Tuning an antibody against a DUF86 protein

The starting design is an antibody Fv that sits against a largely helical face of a DUF86 domain-containing protein from Rhizobiaceae. All structures and outcomes here come from computer prediction, and real binding may differ.

Target: MKREHRIRSLLERIRSASLDAHELLGASDLSEFRTNLLVQRGVGMSLLMASESVVQLEAFSPDFVAEHPEIDWVTIRGMRNRMVHGYFDINLDYLYQTAKHEALDLVRIVDSLIHIYPEGE

Starting design: VH: QVQLVQSGAEVKKPGSSVKVSCKASGGTFVKYVISWVRQAPGQGLEWMGSIKITTGKTNYAQKFQGRVTITADESTSTAYMELSSLRSEDTAVYYCARQLGPFLDHWGQGTLVTVSS VL: DIQMTQSPSSVSASVGDRVTITCRASQGISSSLNWYQQKPGKAPKLLIYAASKLDSGVPSRFSGSGSGTDFTLTISSLQPEDFATYYCQQGSSGITFGQGTKVEIK

Modelled complex:
Amino acid sequence: MKREHRIRSLLERIRSASLDAHELLGASDLSEFRTNLLVQRGVGMSLLMASESVVQLEAFSPDFVAEHPEIDWVTIRGMRNRMVHGYFDINLDYLYQTAKHEALDLVRIVDSLIHIYPEGE
Amino acid sequence: QVQLVQSGAEVKKPGSSVKVSCKASGGTFVKYVISWVRQAPGQGLEWMGSIKITTGKTNYAQKFQGRVTITADESTSTAYMELSSLRSEDTAVYYCARQLGPFLDHWGQGTLVTVSS
Amino acid sequence: DIQMTQSPSSVSASVGDRVTITCRASQGISSSLNWYQQKPGKAPKLLIYAASKLDSGVPSRFSGSGSGTDFTLTISSLQPEDFATYYCQQGSSGITFGQGTKVEIK
């Protein structure tokens, strides 16, 4: 698998998982989110999948990291680590704000970049 | 949500300088890269330069190289644009905007700088 | 420098009309073309990024297409709030704006 195809694949996973987090939250407000376990778990798992894919991209291509300082690699890796090591202690308000306001930034970054990287065979 | 709030209007004499501020708030996944764009009365948009707030790394449009200085204070999430040796043709509205890769997704309200004798 | 040329410079149109604005880059920019709307006295607002992706909250009557050097913004059925100036912008090499297209009431 060529390096460009792997980068494209990881970008697509980041996009899909980030969009899922936002869409699973839907029109829920914070108070609804705090009481809906199903939505909490869907959003949480989607954000974990997105952040894990960011960590994998960071590990796979240091050159990509250097070329894309607009992504806060440290903050996203920190979120991934907190979710892996302490999911049940995670702040629900943080999860809500991330899905509602931050996840779409990753979607838009990927949409701006994806045309550079060819689909794999 | 990301918000950008700029300093107020300025009236300046030719030959002086102006420093416009842009305070950013909101957003956590994306580090702030702030671009500065100006618009003279009745004219189009003109990119001046950018800064990454966390590192202070700048990029300048060649037209403004030597006259514009873009700086940042990470502790207050504030970017600054200073334009020196002002001329009447520098009269414009100066915008800051968050740059997300190749596009500008959030804009400040604009700062009118008027250069007149 | 990549130069961006918009056409037309202005459009006179009625509510309900289909409006098409074109933007040409002096060299290939792939899909790194963005569209902004600006109303008098207001900051520009991002409408479309990556040639064809609508920004959040942008009505579906707006669409973008194109790749390489030739790009189009289309408003399928013009509404009263759409009378504004529209700018294209390339982000492939630095940042460069087109000169703008003013959409006015006929």
């Amino acid at each position: 698998m060529k390096r460009e195809h792997r980068i494209r694949s990881l970008l697509e996973r980041i996009r899909s998982a980030s969009l899922d987090a936002h869409e699973l939250l839907g029109a829920s407000d914070l108070s609804e989110f705090r009481t809906n376990l199903l939505v909490q778990r869907g959003v949480g798992m989607s954000l974990l999948m997105a952040s894990e894919s960011v960590v994998q991209l960071e590990a796979f291509s240091p050159d990509f990291v250097a070329e894309h300082p607009e992504i806060d690699w440290v903050t996203i890796r920190g979120m991934r680590n907190r979710m892996v090591h302490g999911y049940f202690d995670i702040n629900l308000d943080y999860l809500y704000q991330t899905a509602k306001h931050e996840a779409l930034d990753l979607v838009r970054i990927v949409d701006s970049l994806i045309h550079i990287y060819p689909e794999g065979e | 949500q990301v918000q950008l709030v700029q300093s107020g209007a300025e009236v300046k004499k030719p030959g002086s300088s102006v420093k416009v501020s842009c305070k950013a708030s909101g957003g956590t996944f994306v580090k702030y890269v702030i671009s500065w764009v100006r618009q003279a009365p009745g004219q189009g948009l003109e990119w001046m330069g950018s800064i990454k707030i966390t590192t202070g790394k700048t990029n300048y449009a060649q037209k403004f190289q030597g006259r514009v200085t873009i700086t940042a204070d990470e502790s207050t999430s504030t970017a600054y644009m200073e334009l020196s040796s002002l001329r009447s043709e520098d009269t414009a509205v100066y915008y800051c905007a968050r740059q997300l890769g190749p596009f500008l997704d959030h804009w400040g309200q604009g700062t009118l700088v008027t250069v007149s004798s | 420098d990549i130069q961006m040329t918009q056409s037309p410079s202005s459009v006179s149109a009625s509510v309900g009309d289909r409006v098409t604005i074109t933007c040409r880059a002096s060299q290939g920019i792939s899909s790194s073309l963005n569209w902004y709307q600006q109303k008098p006295g207001k900051a520009p607002k991002l409408l479309i990024y990556a040639a064809s992706k609508l920004d959040s909250g942008v009505p579906s009557r707006f669409s973008g297409s194109g790749s390489g050097t030739d790009f189009t913004l289309t408003i399928s059925s013009l509404q009263p709030e759409d009378f504004a100036t529209y700018y294209c912008q390339q982000g492939s090499s630095g940042i460069t704006f087109g000169q703008g297209t003013k959409v006015e009431i006929k």

Antibody residues are marked VH or VL and numbered sequentially along each chain; unmarked residues are the target's. CDR-H1 hydrogen-bonds to the backbone of loop residues Glu70 and Asp72, while VH Phe29 nestles among Ile76, Met79, Thr98, Glu102 and Leu106. CDR-H3 covers Asp105, Arg108 and Ile109. VH Asp105 and VL Asp55 form salt bridges with Arg108, and VL Tyr49 hydrogen-bonds to Asp111. This design is the first lead.

1. Is predicted binding better with isoleucine in place of both VH Thr28 and VH Gly101? Result: not better; about the same, so the lead stays. VH Ile28 keeps the backbone hydrogen bond to Glu102 and adds Tyr94 and Thr98. VH Ile101 reaches Glu70, Ile109 and Leu113, where glycine has no steady contact. VH Phe29 loses its bond to Glu102, which may offset the extra packing.

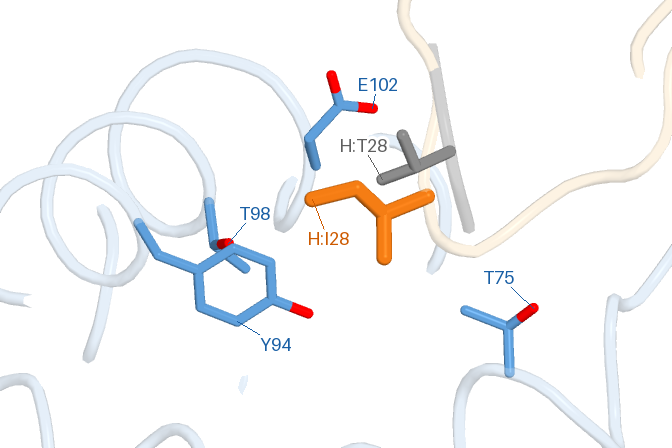
Isoleucine in place of VH Thr28 near Tyr94, Thr98 and Glu102, with the old side chain gray, the new one orange and target residues blue. The close-ups each come from a single predicted structure, whose polar contacts are dashed; the text goes by what most predictions agree on, which may be fewer bonds.

2. Should a mutant with arginine in place of VH Phe103 bind better or worse than the current lead? Result: worse; predicted binding drops, and the swap is discarded. The phenylalanine lies against Arg108, whereas the arginine cannot be placed reliably. A positive charge is probably a poor neighbour for Arg108.

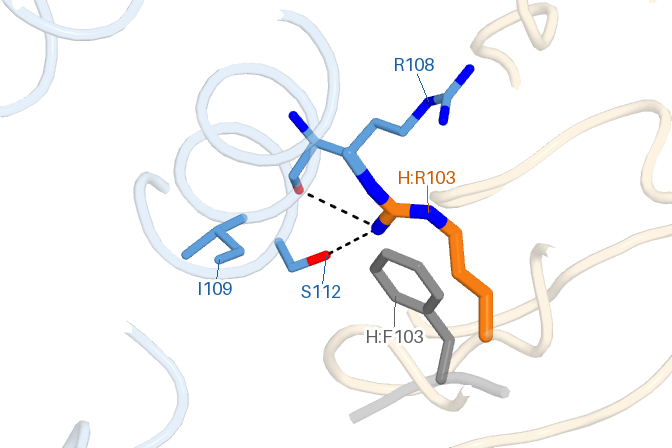
Arginine in place of VH Phe103, with Arg108, Ile109 and Ser112.

3. What would you expect from leucine in place of VH Phe29 and phenylalanine in place of VL Ser56? Result: probably stronger binding, and this mutant becomes the lead. The leucine keeps the ring's packing partners and the backbone bond to Asp72, though not the bond to Glu102. VL Phe56 covers Leu104 and Val107, where serine has no steady contact. Burying this hydrophobic patch plausibly helps, but the credit cannot be divided.

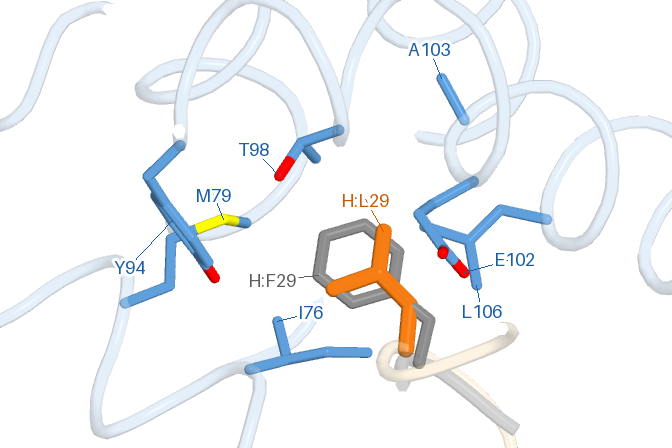
Leucine in place of VH Phe29, among Ile76, Met79, Thr98, Glu102 and Leu106.

4. Does modelled binding improve with isoleucine in place of VH Arg98? Result: no, it is essentially unchanged, and the lead stands. The arginine pairs with Asp105 but also sits near the positive Arg108; isoleucine engages neither. Losing an attraction and a repulsion together may roughly cancel.

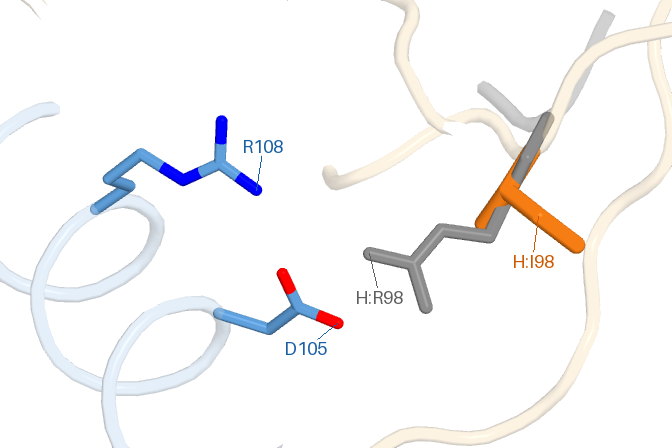
Isoleucine in place of VH Arg98, with Asp105 and Arg108.

5. Would isoleucine in place of VH Val30 bind better or worse? Result: neither; the prediction is about the same, so valine stays. Both branched side chains rest on Asp105 and Ile109, and the extra carbon finds no new partner.

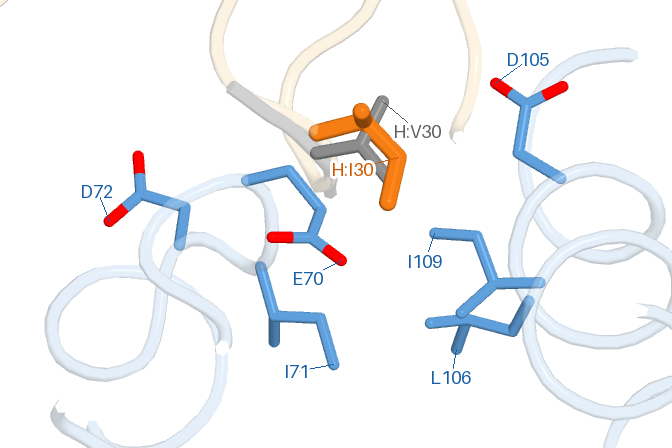
Isoleucine in place of VH Val30, near Asp105 and Ile109.

6. What might arginine in place of both VH Lys52 and VH Gly101 do to binding? Result: a large predicted gain, giving a new lead. VH Arg52 settles against Pro69, which lysine only grazes. Unlike glycine, VH Arg101 lies across Ile109, Ser112 and Leu113 and forms a salt bridge with Glu70. A long chain with a charged tip seems suited to a hydrophobic surface bordered by an acid, though either swap could contribute.

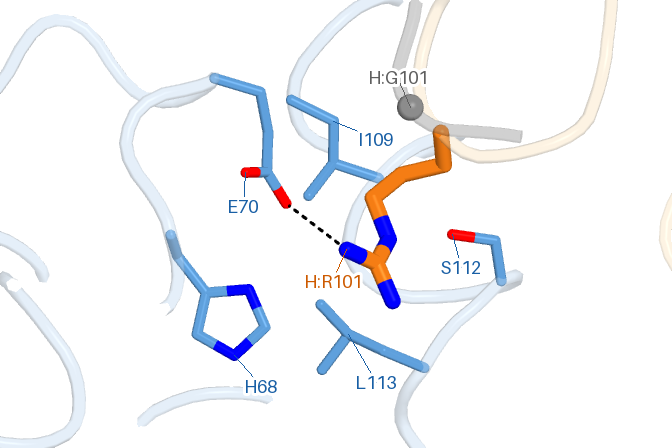
Arginine in place of VH Gly101, with Glu70, Ile109, Ser112 and Leu113.

7. Is binding predicted to be better with arginine in place of VH Pro102? Result: better, yes, and this mutant takes the lead. Proline only brushes Ser112, and arginine has no steady partner, so the contacts do not explain the gain.

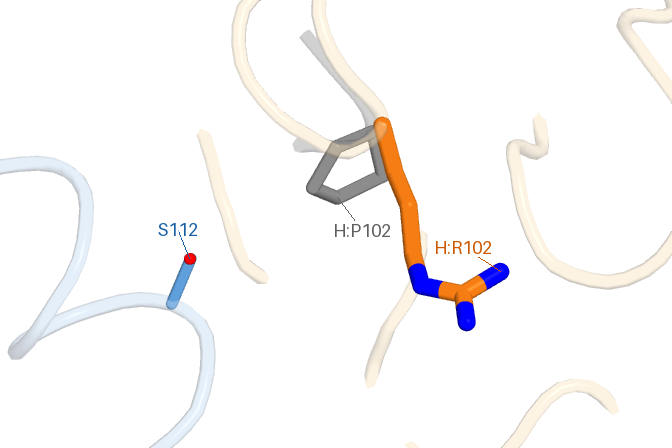
Arginine in place of VH Pro102, near Ser112.

8. How should asparagine in place of VH Arg101, with leucine in place of VH Phe103, compare with the current lead? Result: far worse; predicted binding drops sharply, and neither swap is kept. In the current lead, VH Arg101 pairs with Glu70, hydrogen-bonds to Ser112 and covers Ile109 and Leu113. The short, neutral asparagine hardly reaches them. Leucine still meets Arg108, so suspicion falls mainly on the asparagine, without proof.

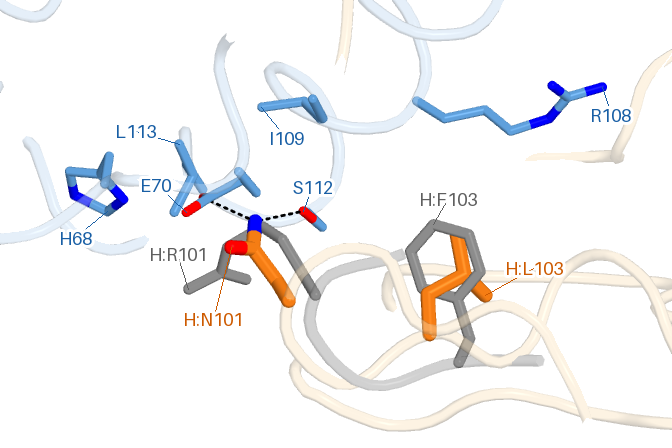
Asparagine in place of VH Arg101 and leucine in place of VH Phe103, with Glu70, Arg108, Ile109, Ser112 and Leu113.

9. What would you expect isoleucine in place of VH Arg101 to do, if anything? Result: probably weaken binding, so arginine stays. Isoleucine touches Glu70, Ile109 and Ser112, but gives up the salt bridge, the hydrogen bond and Leu113. This lone swap shows that the arginine matters in the model, likely through its reach and charged tip.

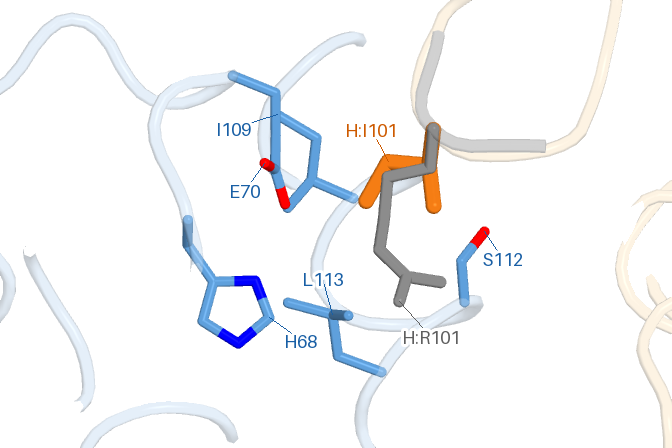
Isoleucine in place of VH Arg101, with Glu70, Ile109, Ser112 and Leu113.

10. Is computed binding better with tyrosine in place of both VH Arg98 and VH Leu100? Result: no, it is much worse, and the lead holds. VH Tyr98 loses the salt bridge to Asp105. VH Tyr100 gains a hydrogen bond there but leaves Arg108, while VH Arg101 loses Ile109 and its bond to Ser112. Since isoleucine is tolerated at VH position 98, crowding by the rings seems a likelier cause than the lost charge.

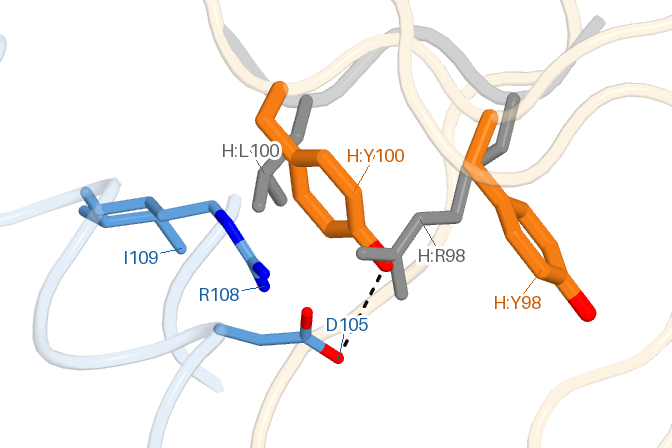
Tyrosine in place of VH Leu100 and VH Arg98, with Asp105, Arg108 and Ile109.

11. Should tyrosine in place of VL Ser32 make a better or worse binder? Result: neither; predicted binding is about level, and serine stays. The ring reaches His115, where serine has no steady contact, but this edge of the site seems to offer little.

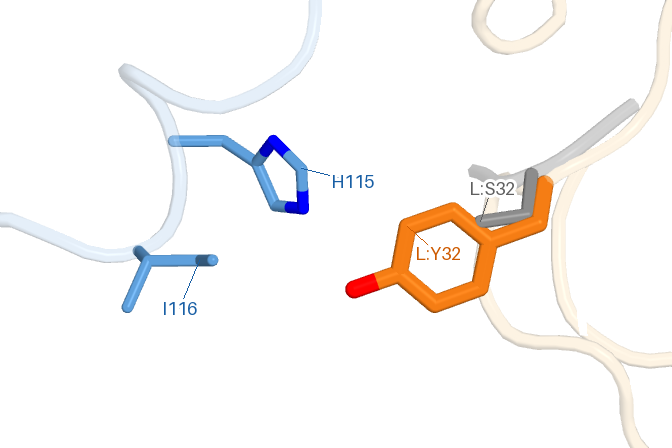
Tyrosine in place of VL Ser32, with His115 and Ile116.

12. What do you expect from phenylalanine in place of VH Leu29 and serine in place of VL Phe56? Result: probably weaker binding, so this reversal of mutant 3 is dropped. VH Phe29 adds Met79 and Thr98 to the leucine's contacts, but serine largely gives up the ring's packing on Leu104, Val107 and Arg108. That points toward VL Phe56, although the swaps again come together.

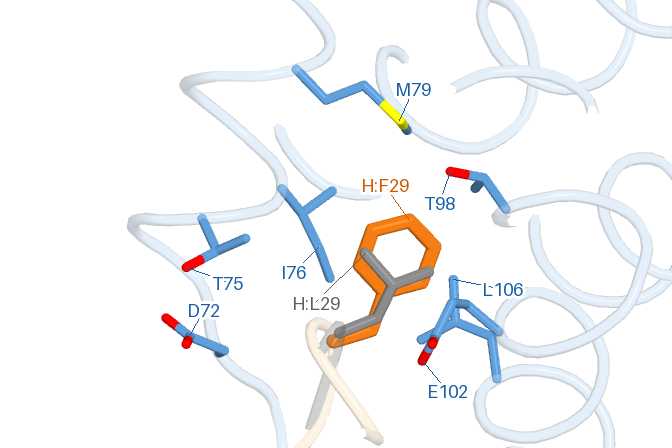
Phenylalanine in place of VH Leu29, among Ile76, Met79, Thr98, Glu102 and Leu106.

13. Does predicted binding improve with tyrosine in place of VH Gly26 and phenylalanine in place of VH Leu100? Result: no, it is far worse, and both are discarded. Glycine skims Glu102; tyrosine finds no steady partner, and neighbouring VH Gly27 loses its backbone bond to Glu102. VH Phe100 keeps the leucine's partners, but VH Arg101 again loses Ile109. Either ring may disturb its loop.

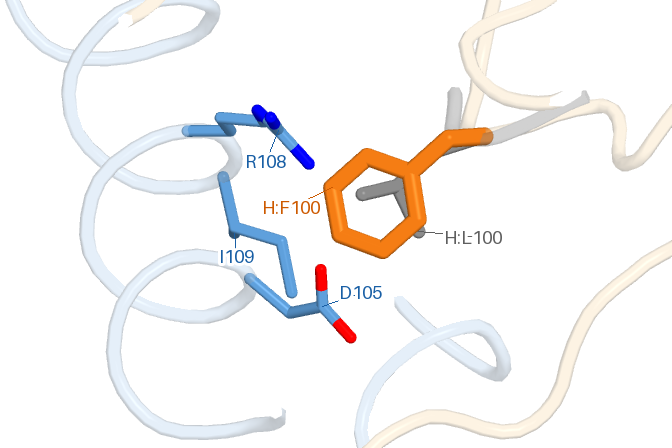
Phenylalanine in place of VH Leu100, with Asp105, Arg108 and Ile109.

14. Would threonine in place of VH Arg52, with tyrosine in place of VL Phe56, bind better or worse? Result: worse in the prediction, so the lead remains. The shorter threonine loses Pro69. Tyrosine keeps Leu104 but trades Val107 and Arg108 for His22, perhaps to accommodate its hydroxyl. Either loss could be responsible.

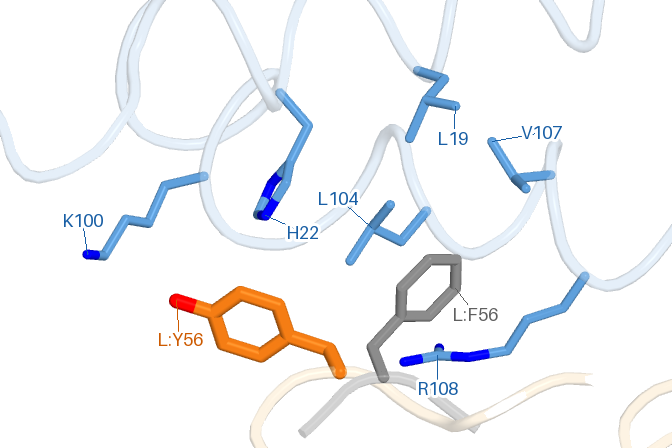
Tyrosine in place of VL Phe56, with His22, Leu104, Val107 and Arg108.

15. What is asparagine in place of VL Lys53 likely to do to binding? Result: probably nothing much, and lysine stays. Both rest on Asp111 without a salt bridge, so the charge appears dispensable.

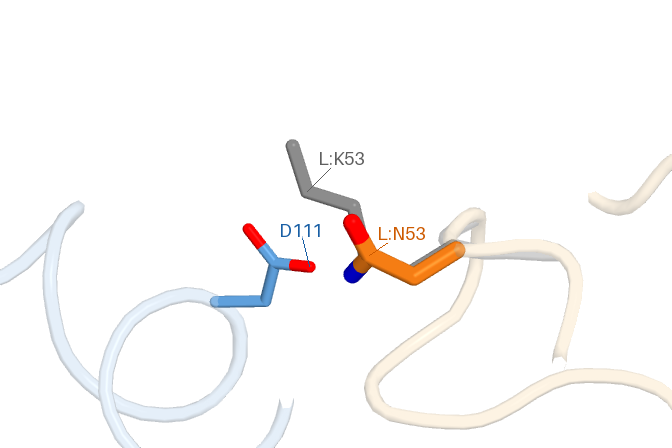
Asparagine in place of VL Lys53, beside Asp111.

16. Is modelled binding better with leucine in place of VH Gly27 and threonine in place of VH Val30? Result: no, it is worse, and neither is kept. Threonine meets Asp105 as valine does. Leucine packs against Tyr94 and Glu102, but the backbone bonds from VH positions 27 and 28 to Glu102 disappear. Glycine may permit the loop shape they need, though threonine could share the blame.

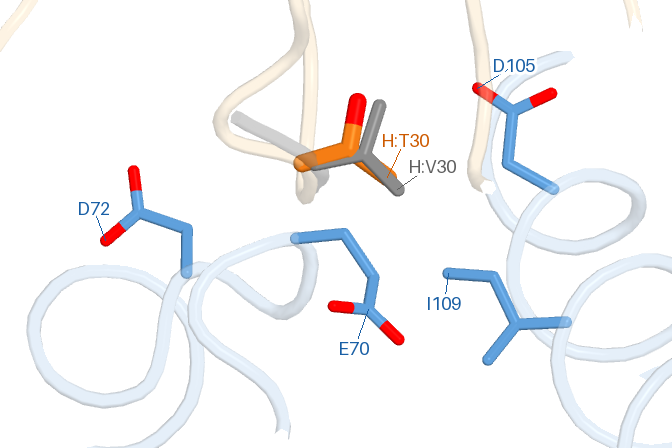
Threonine in place of VH Val30, near Asp105 and Ile109.

The best design overall is mutant 7, carrying VH Leu29, VH Arg52, VH Arg101, VH Arg102 and VL Phe56. It is predicted to bind far better than the start, with a confidently modelled interface.

Final design: VH: QVQLVQSGAEVKKPGSSVKVSCKASGGTLVKYVISWVRQAPGQGLEWMGSIRITTGKTNYAQKFQGRVTITADESTSTAYMELSSLRSEDTAVYYCARQLRRFLDHWGQGTLVTVSS VL: DIQMTQSPSSVSASVGDRVTITCRASQGISSSLNWYQQKPGKAPKLLIYAASKLDFGVPSRFSGSGSGTDFTLTISSLQPEDFATYYCQQGSSGITFGQGTKVEIK

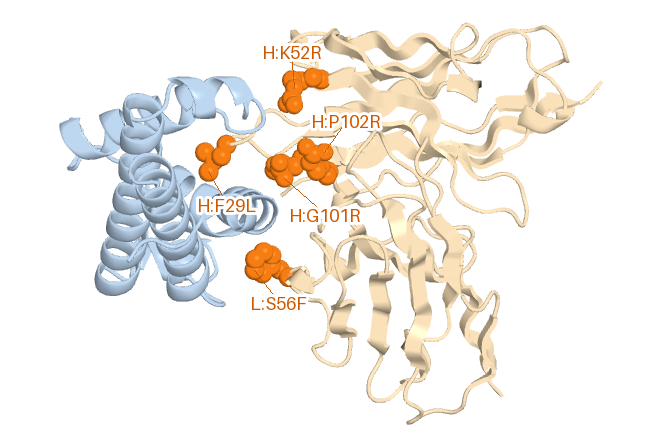
The final complex, with the target pale blue, the antibody pale orange and side chains that differ from the start as orange spheres.

The predictions favor arginine at VH position 101, spanning Ile109 and Leu113 while bonding to Glu70 and Ser112. They also favor arginine at VH 102, for unclear reasons. Leucine at VH 29 against Ile76 and Leu106, phenylalanine at VL 56 over Leu104 and Val107, and arginine at VH 52 against Pro69 are supported only as parts of pairs. Around Arg108, the favored design keeps VH Leu100, VH Phe103 and the acidic VH Asp105 and VL Asp55, while CDR-H1 keeps its backbone bonds to Glu70, Asp72 and Glu102.

The predictions argue against arginine at VH 103 and shorter, neutral side chains at VH 101. Less directly, they discourage rings at VH 100 and bulk in place of VH Gly26 or VH Gly27. Extra packing alone is no guarantee of a predicted gain.